Exploring a minibinder against programmed cell death protein 5

The target is programmed cell death protein 5 from Eumalacostraca: MSGDKELADLRAQRMKELQGMQQQQQKQEEMQQQQQQAINSVLNQVLDQQARARLNTISIAKPERGRQLESVILQMATTGQLAGRLSEADLVALVERINAQTQKTTSVKFDRRRAAFDDDDDW

The starting design is a 66-residue minibinder: SNLYFPKGATLKIPVEAMPLMFRMLVENAGYSKEEAFEQLAEIAKKNLSPEEYREAIRKLEEAKAQ

Predicted structure:
């Protein structure tokens, strides 16, 4: 019966497609893991052990804040703005500075004309 | 705190991180593609082995072309 062979062929093709999709997902996950490990290597160079542990704690409690902080630290490292490894105290001070800027941005929302002396007036 | 990082300080950026660091400089720090390339290449030249440096340049060229 040719239908039995066609069903077996369709099942084999479907199995091959599922395996290919799974392999592609695994490769994508491995690439992301490798990139993350490399980024962690940079962070470990510019943060001392206590600062690194503090950043990890922040990232667990507030993932958005952790990512923001990592980006700022990496940017400072690559633009030559770090004098050496950041200590835990330096990290706390950086968090405080970012928090102060966020509070100013919130106040600026209530008084947008003062903070919007940017490009808006030209156009 | 004094967060000034003078030129010549040791910062080893692994080859695998170069594309992400390049994109971060261009997309988040306002660098042109040429500026980001030159900044990361200088760091790589100072802090990677010659073999790693050549591979880092290759990855940076790929990232710049995208």
């Amino acid at each position: 019966m040719s239908g039995d062979k066609e069903l077996a062929d369709l099942r084999a093709q479907r199995m091959k497609e599922l395996q290919g999709m799974q392999q592609q997902q695994q490769k994508q996950e491995e690439m992301q893991q490798q990139q993350q490990q490399a980024i962690n290597s940079v962070l470990n160079q510019v943060l001392d052990q206590q600062a690194r542990a503090r950043l990890n704690t922040i990232s667990i409690a507030k993932p958005e804040r952790g990512r923001q902080l990592e980006s700022v630290i990496l940017q400072m490292a690559t633009t030559g703005q770090l004098a050496g490894r950041l200590s835990e105290a330096d990290l706390v001070a950086l968090v405080e500075r970012i928090n102060a800027q966020t509070q100013k941005t919130t106040s600026v929302k209530f008084d947008r004309r003062r903070a919007a002396f940017d490009d808006d007036d030209d156009w | 705190s004094n967060l000034y990082f003078p030129k010549g300080a040791t910062l080893k950026i692994p080859v695998e991180a170069m594309p992400l660091m390049f994109r971060m400089l261009v997309e988040n720090a306002g660098y042109s593609k040429e500026e980001a390339f030159e900044q990361l290449a200088e760091i790589a030249k100072k802090n990677l082995s010659p073999e790693e440096y050549r591979e880092a340049i290759r990855k940076l060229e790929e990232a710049k072309a995208q």

The site spans two helical stretches of the target, Q34 to V46 and S71 to T79, and the loop from G80 to R85. The binder meets it mainly with its opening loop and first helix. All structures and outcomes here are computed from modelled interfaces, and none is measured. Each mutant is built on and compared with the incumbent, the best design so far. Residues belong to the binder unless marked as the target's.

1. What does F5→L do to a loop residue that lies against target G80 and L82 and forms backbone hydrogen bonds with both? Prediction: The replacement is tolerated, and the starting design remains the incumbent. Leucine rests on target G84 instead, which suggests that this loop can settle in more than one way.

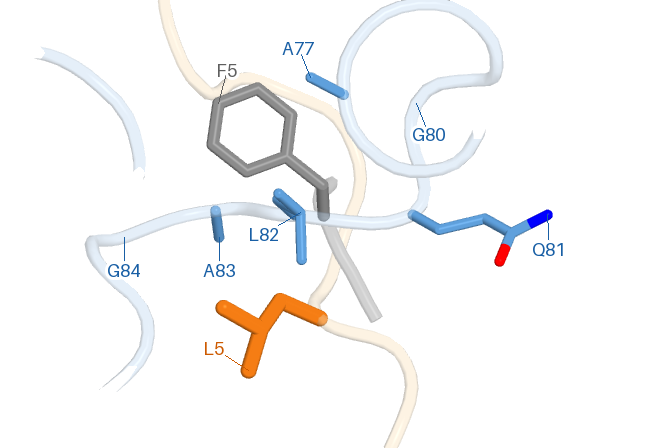
F5→L near target G80, L82 and G84, with the old side chain gray, the new one orange and target residues blue. Each close-up shows one of several predicted models, with close polar atoms joined by dashes; the text counts only contacts that most of the models share.

2. How does S1→H + I43→L fare, given that S1 has no steady partner and I43, in the second helix, touches target T78? Prediction: It underperforms in silico and is dropped. L43 still reaches target T78, and N28 and L40 gain contacts, but L11 loses target A77 and M21 loses target L74. Those losses may outweigh the gains.

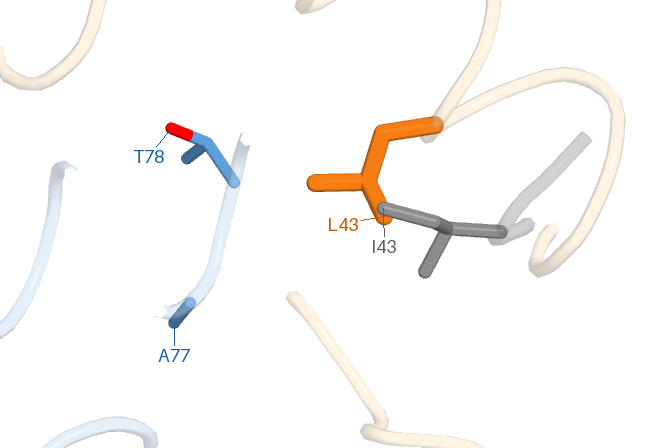
I43→L beside target A77 and T78.

3. What follows from P14→Y, where the loop proline sits against target A38? Prediction: The mutant is expected to be a far weaker binder and is set aside. It cannot be placed on the target with confidence, so contacts offer no explanation. Proline's rigidity or compactness may matter just ahead of the first helix.

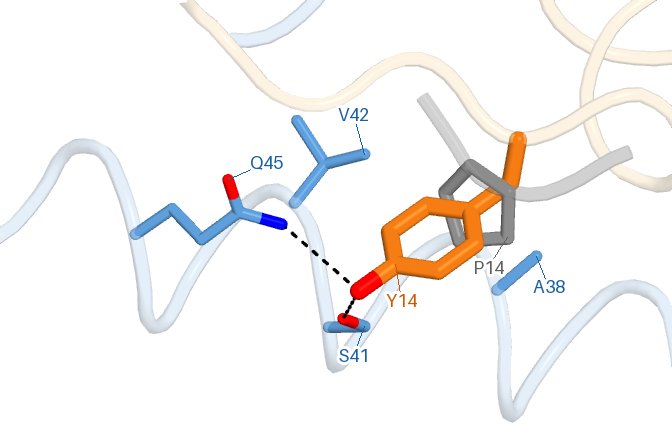
P14→Y with target A38, S41, V42 and Q45.

4. In the first helix, M24 leans on target L74 and Q75. What is the effect of M24→L? Prediction: It outperforms the start in silico and becomes the incumbent. Leucine keeps target L74, while M21 gains target V42 and I43 loses target T78. A less flexible hydrophobic side chain may seat the helix more favorably.

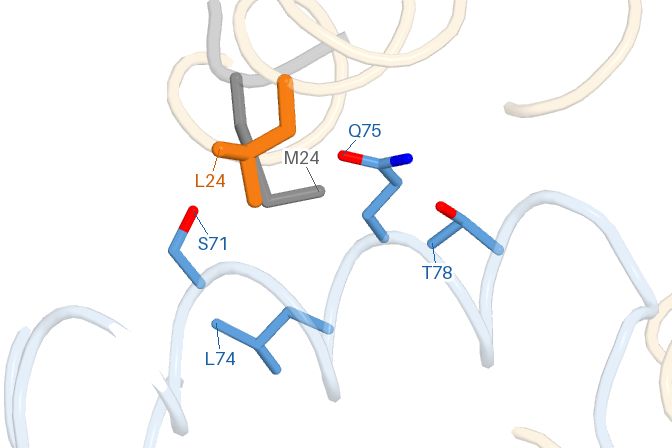
M24→L facing target S71, L74, Q75 and T78.

5. What about L25→N + A29→S in the same helix, where L25 covers target T78 and T79 and A29 meets target Q75? Prediction: The pair is damaging and is not kept. N25 forms a hydrogen bond to target T78, and S29 forms one to target Q75. Polar groups must give up water to bond at an interface, so these bonds may not repay the lost leucine packing.

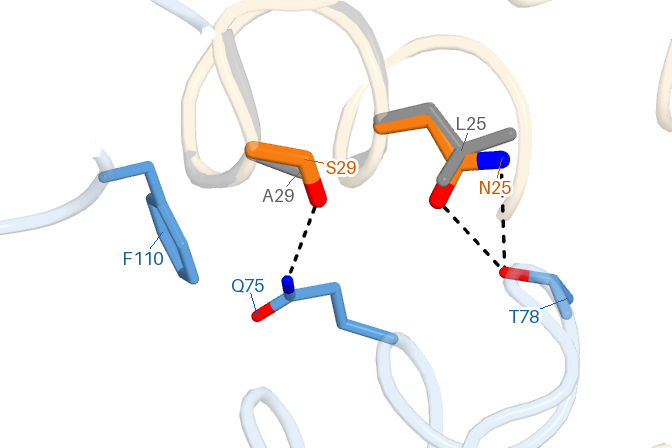
L25→N + A29→S near target Q75 and T78, with the old binder overlaid on the new pose.

6. Loop residue I13 rests against target V42. How does I13→A compare? Prediction: It underperforms by a wide margin in silico, so I13 stays. Alanine only grazes target V42, and M21 loses target V42 and L74. The larger side chain probably supports a hydrophobic cluster beyond its own contact.

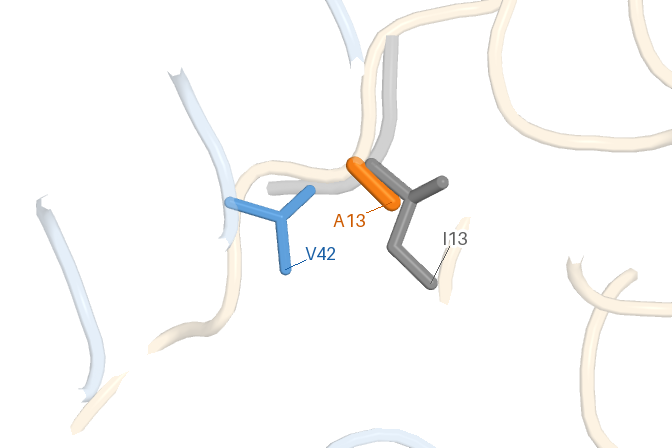
I13→A beside target V42, with the old binder overlaid on the new pose.

7. What comes of N2→S + N28→E, when N2 in the loop has no lasting contact and N28 in the first helix brushes target S71 and Q75? Prediction: Weaker binding is expected, and the incumbent holds. E28 gains hydrogen bonds to both target residues and S2 remains free, so the contacts do not explain the decline. Partly burying a charge is one possible cost.

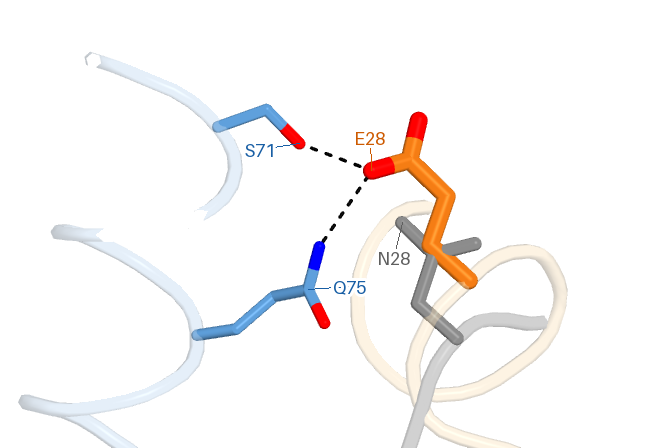
N28→E with target S71 and Q75.

8. Y4 in the loop skims target G80, L82 and A83, while L25 lies on target T78 and T79. Where does Y4→F + L25→H land? Prediction: The combination is severely damaging and is discarded. F4 makes only light contact. H25 keeps the packing and adds hydrogen bonds to target T78, but I13 loses target V42. Fitting a polar ring here may disturb the interface elsewhere, though this mutant cannot separate the two replacements.

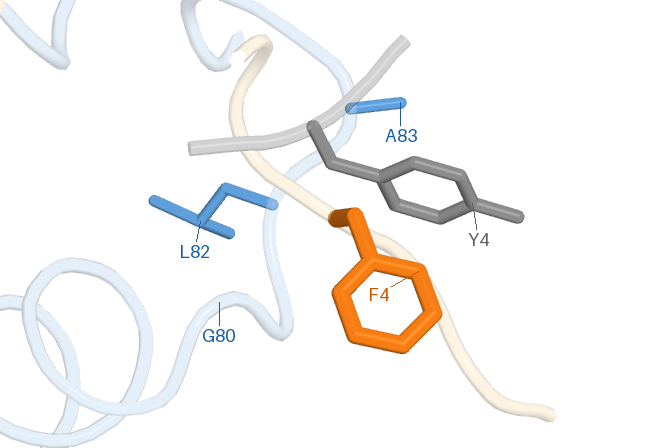
Y4→F near target G80, L82 and A83.

9. How does the loop respond to N2→Y + L11→T, where N2 is unengaged and L11 nestles against target Q45 and A77? Prediction: The mutant underperforms in silico and is left behind. Y2 finds no partner, T11 makes only glancing contacts, and the pose shifts, with F5 losing its backbone bond to target L82. Threonine may be too short and polar to stand in for leucine.

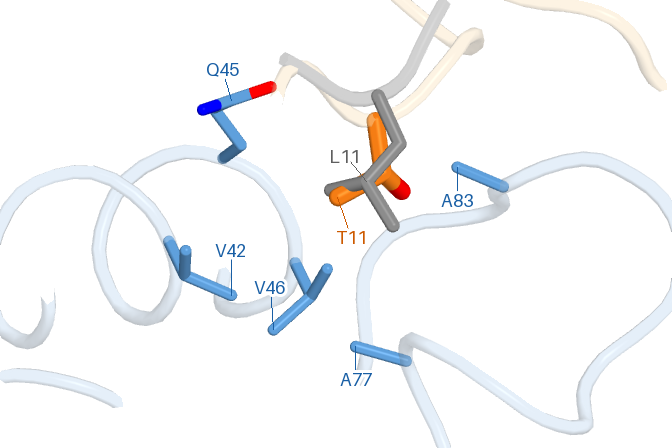
L11→T among target V42, Q45, V46 and A77.

10. Also in the loop, K7 has no steady contact and T10 just reaches target Q45. What does K7→A + T10→G bring? Prediction: The pair is advantageous and gives a new incumbent. Neither position changes its contacts, although N28 gains a hydrogen bond to target S71 and F5 lets go of target L82. Glycine's flexibility might let the loop relax, but neither replacement can be credited alone.

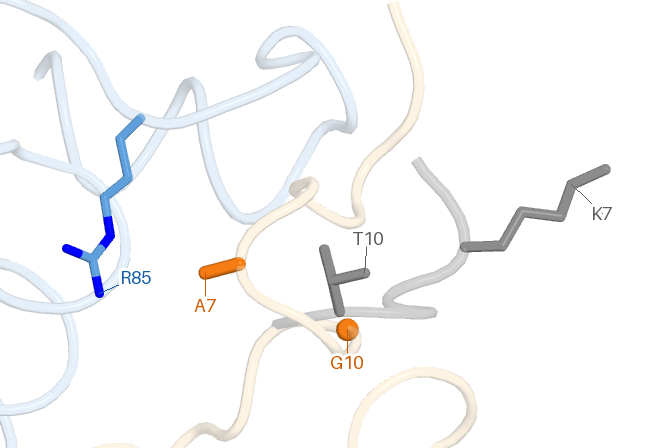
K7→A + T10→G with target R85, the old binder overlaid on the new pose.

11. L20, in the first helix, touches target I39. What happens with L20→F? Prediction: This is expected to be a stronger binder, and it takes over as incumbent. Phenylalanine retains target I39 and also reaches target L74. The larger ring plausibly helps by bridging hydrophobic residues from both helical stretches of the site.

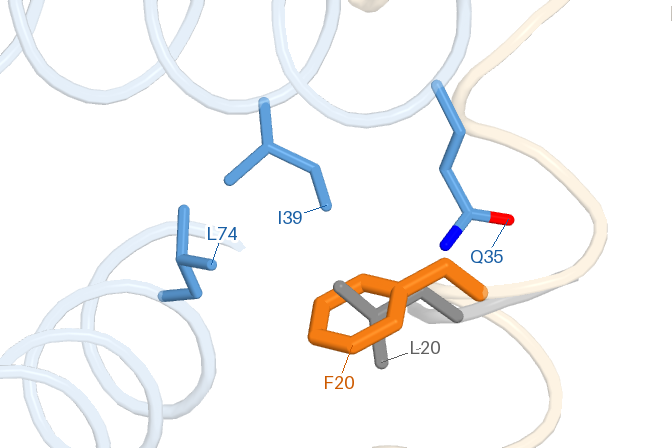
L20→F with target Q35, I39 and L74.

12. What does Y4→F do alone, with Y4 now lightly touching target L82, A83 and G84? Prediction: It performs about the same in silico and is not adopted. F4 sits more closely on target L82 and A83, and the tyrosine hydroxyl appears dispensable. That points to L25→H as the likelier problem in mutant 8, although the background has since changed.

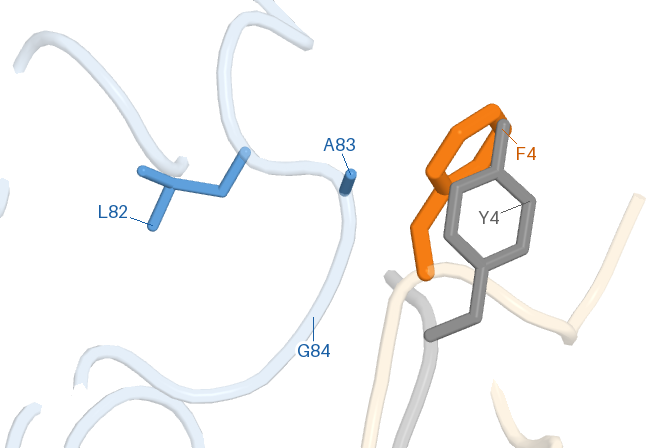
Y4→F beside target L82, A83 and G84.

13. L24 now contacts target S71, L74 and Q75, and I43 again meets target T78. How does L24→F + I43→V perform? Prediction: Far weaker binding is expected, and both original residues stay. F24 loses target Q75, and V43 has no steady contact. I13, E16 and N28 also lose their links to target V42, Q34 and S71, respectively. The ring may crowd the helix while valine falls short of the target.

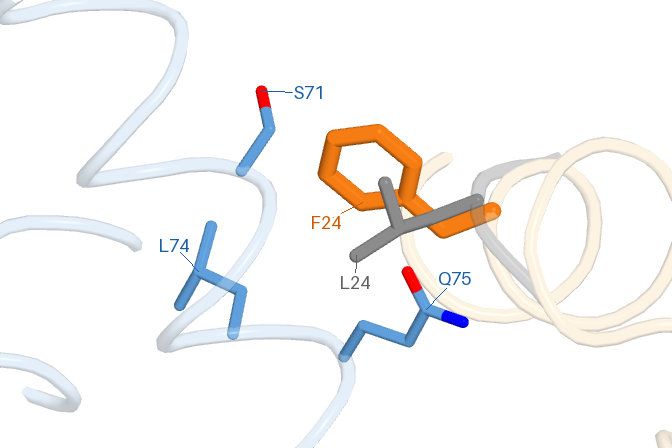
L24→F facing target S71, L74 and Q75.

14. What is the result of A17→V + L24→Q, which changes that same leucine and the first-helix alanine lying against target A38? Prediction: It underperforms heavily in silico and is rejected. V17 touches target I39 instead. Q24 hydrogen-bonds to target S71 but gives up target L74 and Q75, and N28 loses its own bond to target S71. Lost hydrophobic contact at 24, extra bulk at 17, or both could be responsible.

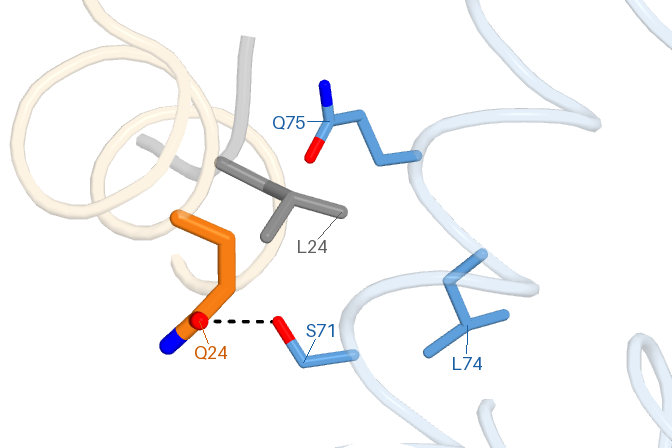
L24→Q facing target S71, L74 and Q75.

15. In the loop, L3 grazes target A83 and P14 rests on target A38. What does L3→F + P14→N do? Prediction: The pair is highly damaging, and the incumbent stands. No reliable pose emerges from which to read contacts. The resemblance to mutant 3 suggests that losing proline is the cause, though L3→F may contribute.

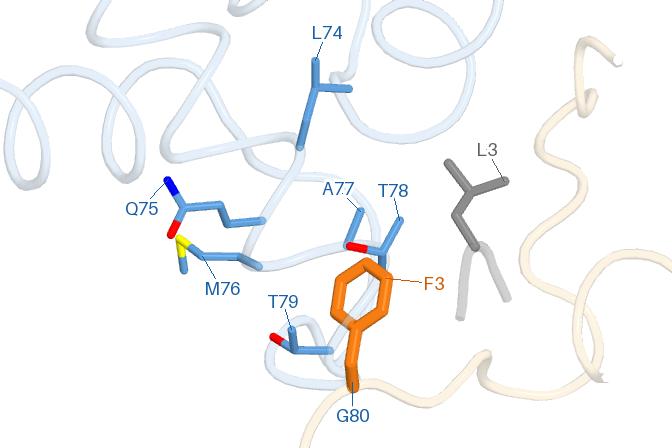
L3→F near target L74 to G80, with the mutant overlaid on the earlier design's pose.

16. How does L11→S fare at the loop position that contacts target Q45 and A77? Prediction: The mutant is expected to be a much weaker binder, so leucine is retained. Serine scarcely reaches target Q45 and loses target A77, and new contacts from F5, I13 and L25 do not compensate. Together with mutant 9, this suggests that position 11 needs a sizeable hydrophobic side chain.

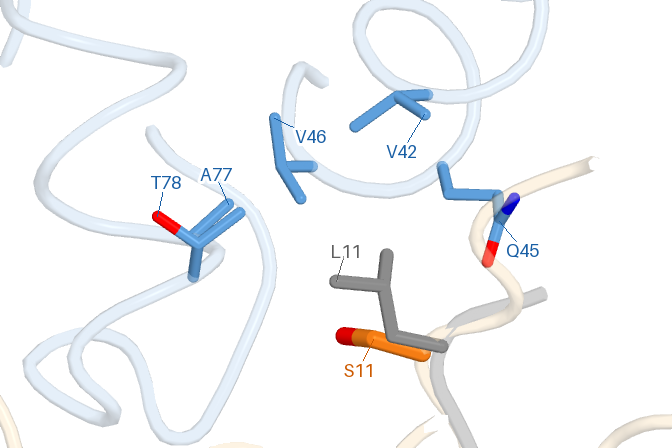
L11→S among target V42, Q45, V46 and A77.

17. What about I13→V, at the loop's contact with target V42? Prediction: Valine is tolerated, with no gain to displace the incumbent. It keeps target V42, and L40 picks up target T78. A branched hydrophobic side chain one carbon smaller seems sufficient here, whereas alanine does not.

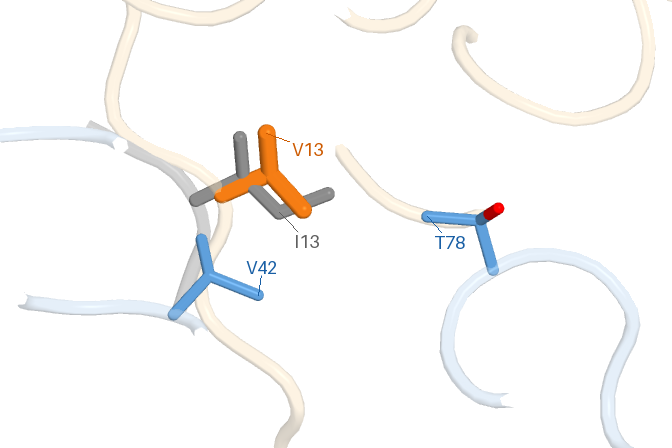
I13→V with target V42 and T78.

18. On the first helix, F20 spans target I39 and L74, and M21 spans target L74 and T78. How does F20→L + M21→L compare? Prediction: It is roughly level in silico, and the incumbent is unchanged. L20 touches only target I39, L21 keeps methionine's partners, and L40 gains target T78. Since phenylalanine outperforms leucine in mutant 11, M21→L may offset the loss of the ring, but it is not tested alone.

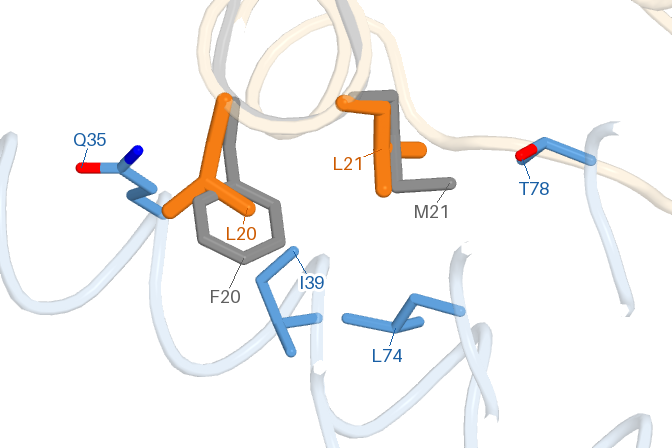
F20→L + M21→L near target I39, L74 and T78, with the old binder overlaid on the new pose.

19. L3 in the loop makes only faint contact with target A83. What does L3→S change? Prediction: The replacement is tolerated but is not carried forward. Serine makes the same faint contact, suggesting that leucine's hydrophobic bulk adds little at this edge of the interface.

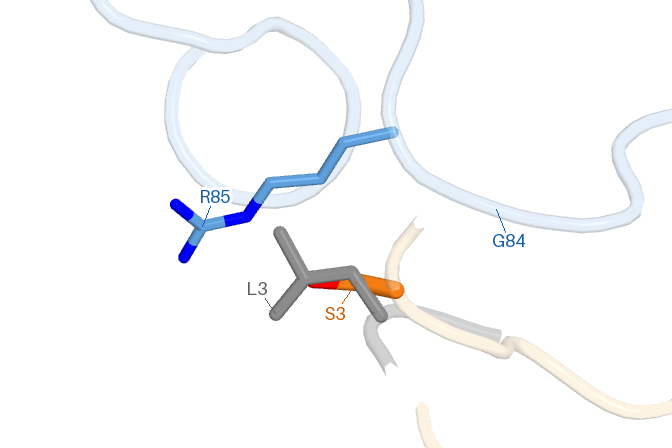
L3→S near target G84 and R85.

The best design overall is mutant 11, which carries K7→A + T10→G + L20→F + M24→L. Its interface is modelled with confidence, and it is expected to be a far stronger binder than the start.

Its sequence is: SNLYFPAGAGLKIPVEAMPFMFRLLVENAGYSKEEAFEQLAEIAKKNLSPEEYREAIRKLEEAKAQ

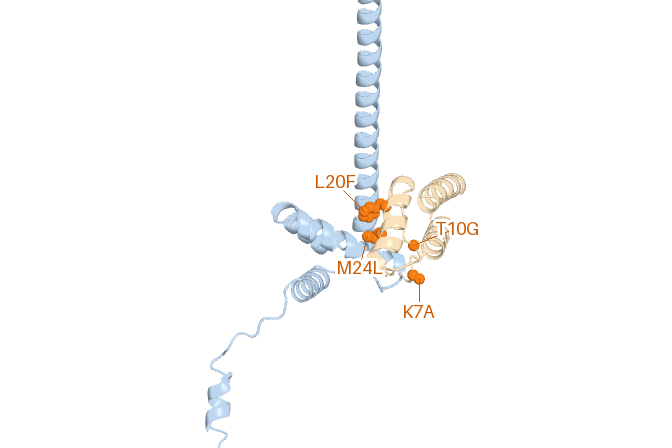
The final complex, with the target pale blue, the binder pale orange and side chains that differ from the start as orange spheres.

What does this target want from a binder? The predictions favor closely fitted hydrophobic side chains across both helical stretches of the site. In the binder's loop, that means leucine at 11 against target Q45 and A77, isoleucine or valine at 13 against target V42, and proline at 14 against target A38. In the first helix, they favor phenylalanine at 20 between target I39 and L74, and leucine at 24 on target L74. Methionine, or possibly leucine, suits position 21.

Around this core, the favored design keeps A17, L25 and I43, although these are varied only in pairs. Modelled hydrogen bonds join the K12 backbone to target Q45, N28 to target S71, and Q39 to the backbone of target T78. Positions 3 to 5 accept some change, and A7 with G10 is favored despite little direct contact.

The predictions argue against replacing P14, cutting position 13 down to alanine, or putting a small polar residue at 11. Less directly, paired replacements warn against an aromatic ring at 24, polar side chains at 24 or 25, and glutamate at 28. Every mutant whose new side chains add hydrogen bonds to this target underperforms in silico, so an extra bond alone is a poor guide to a better design.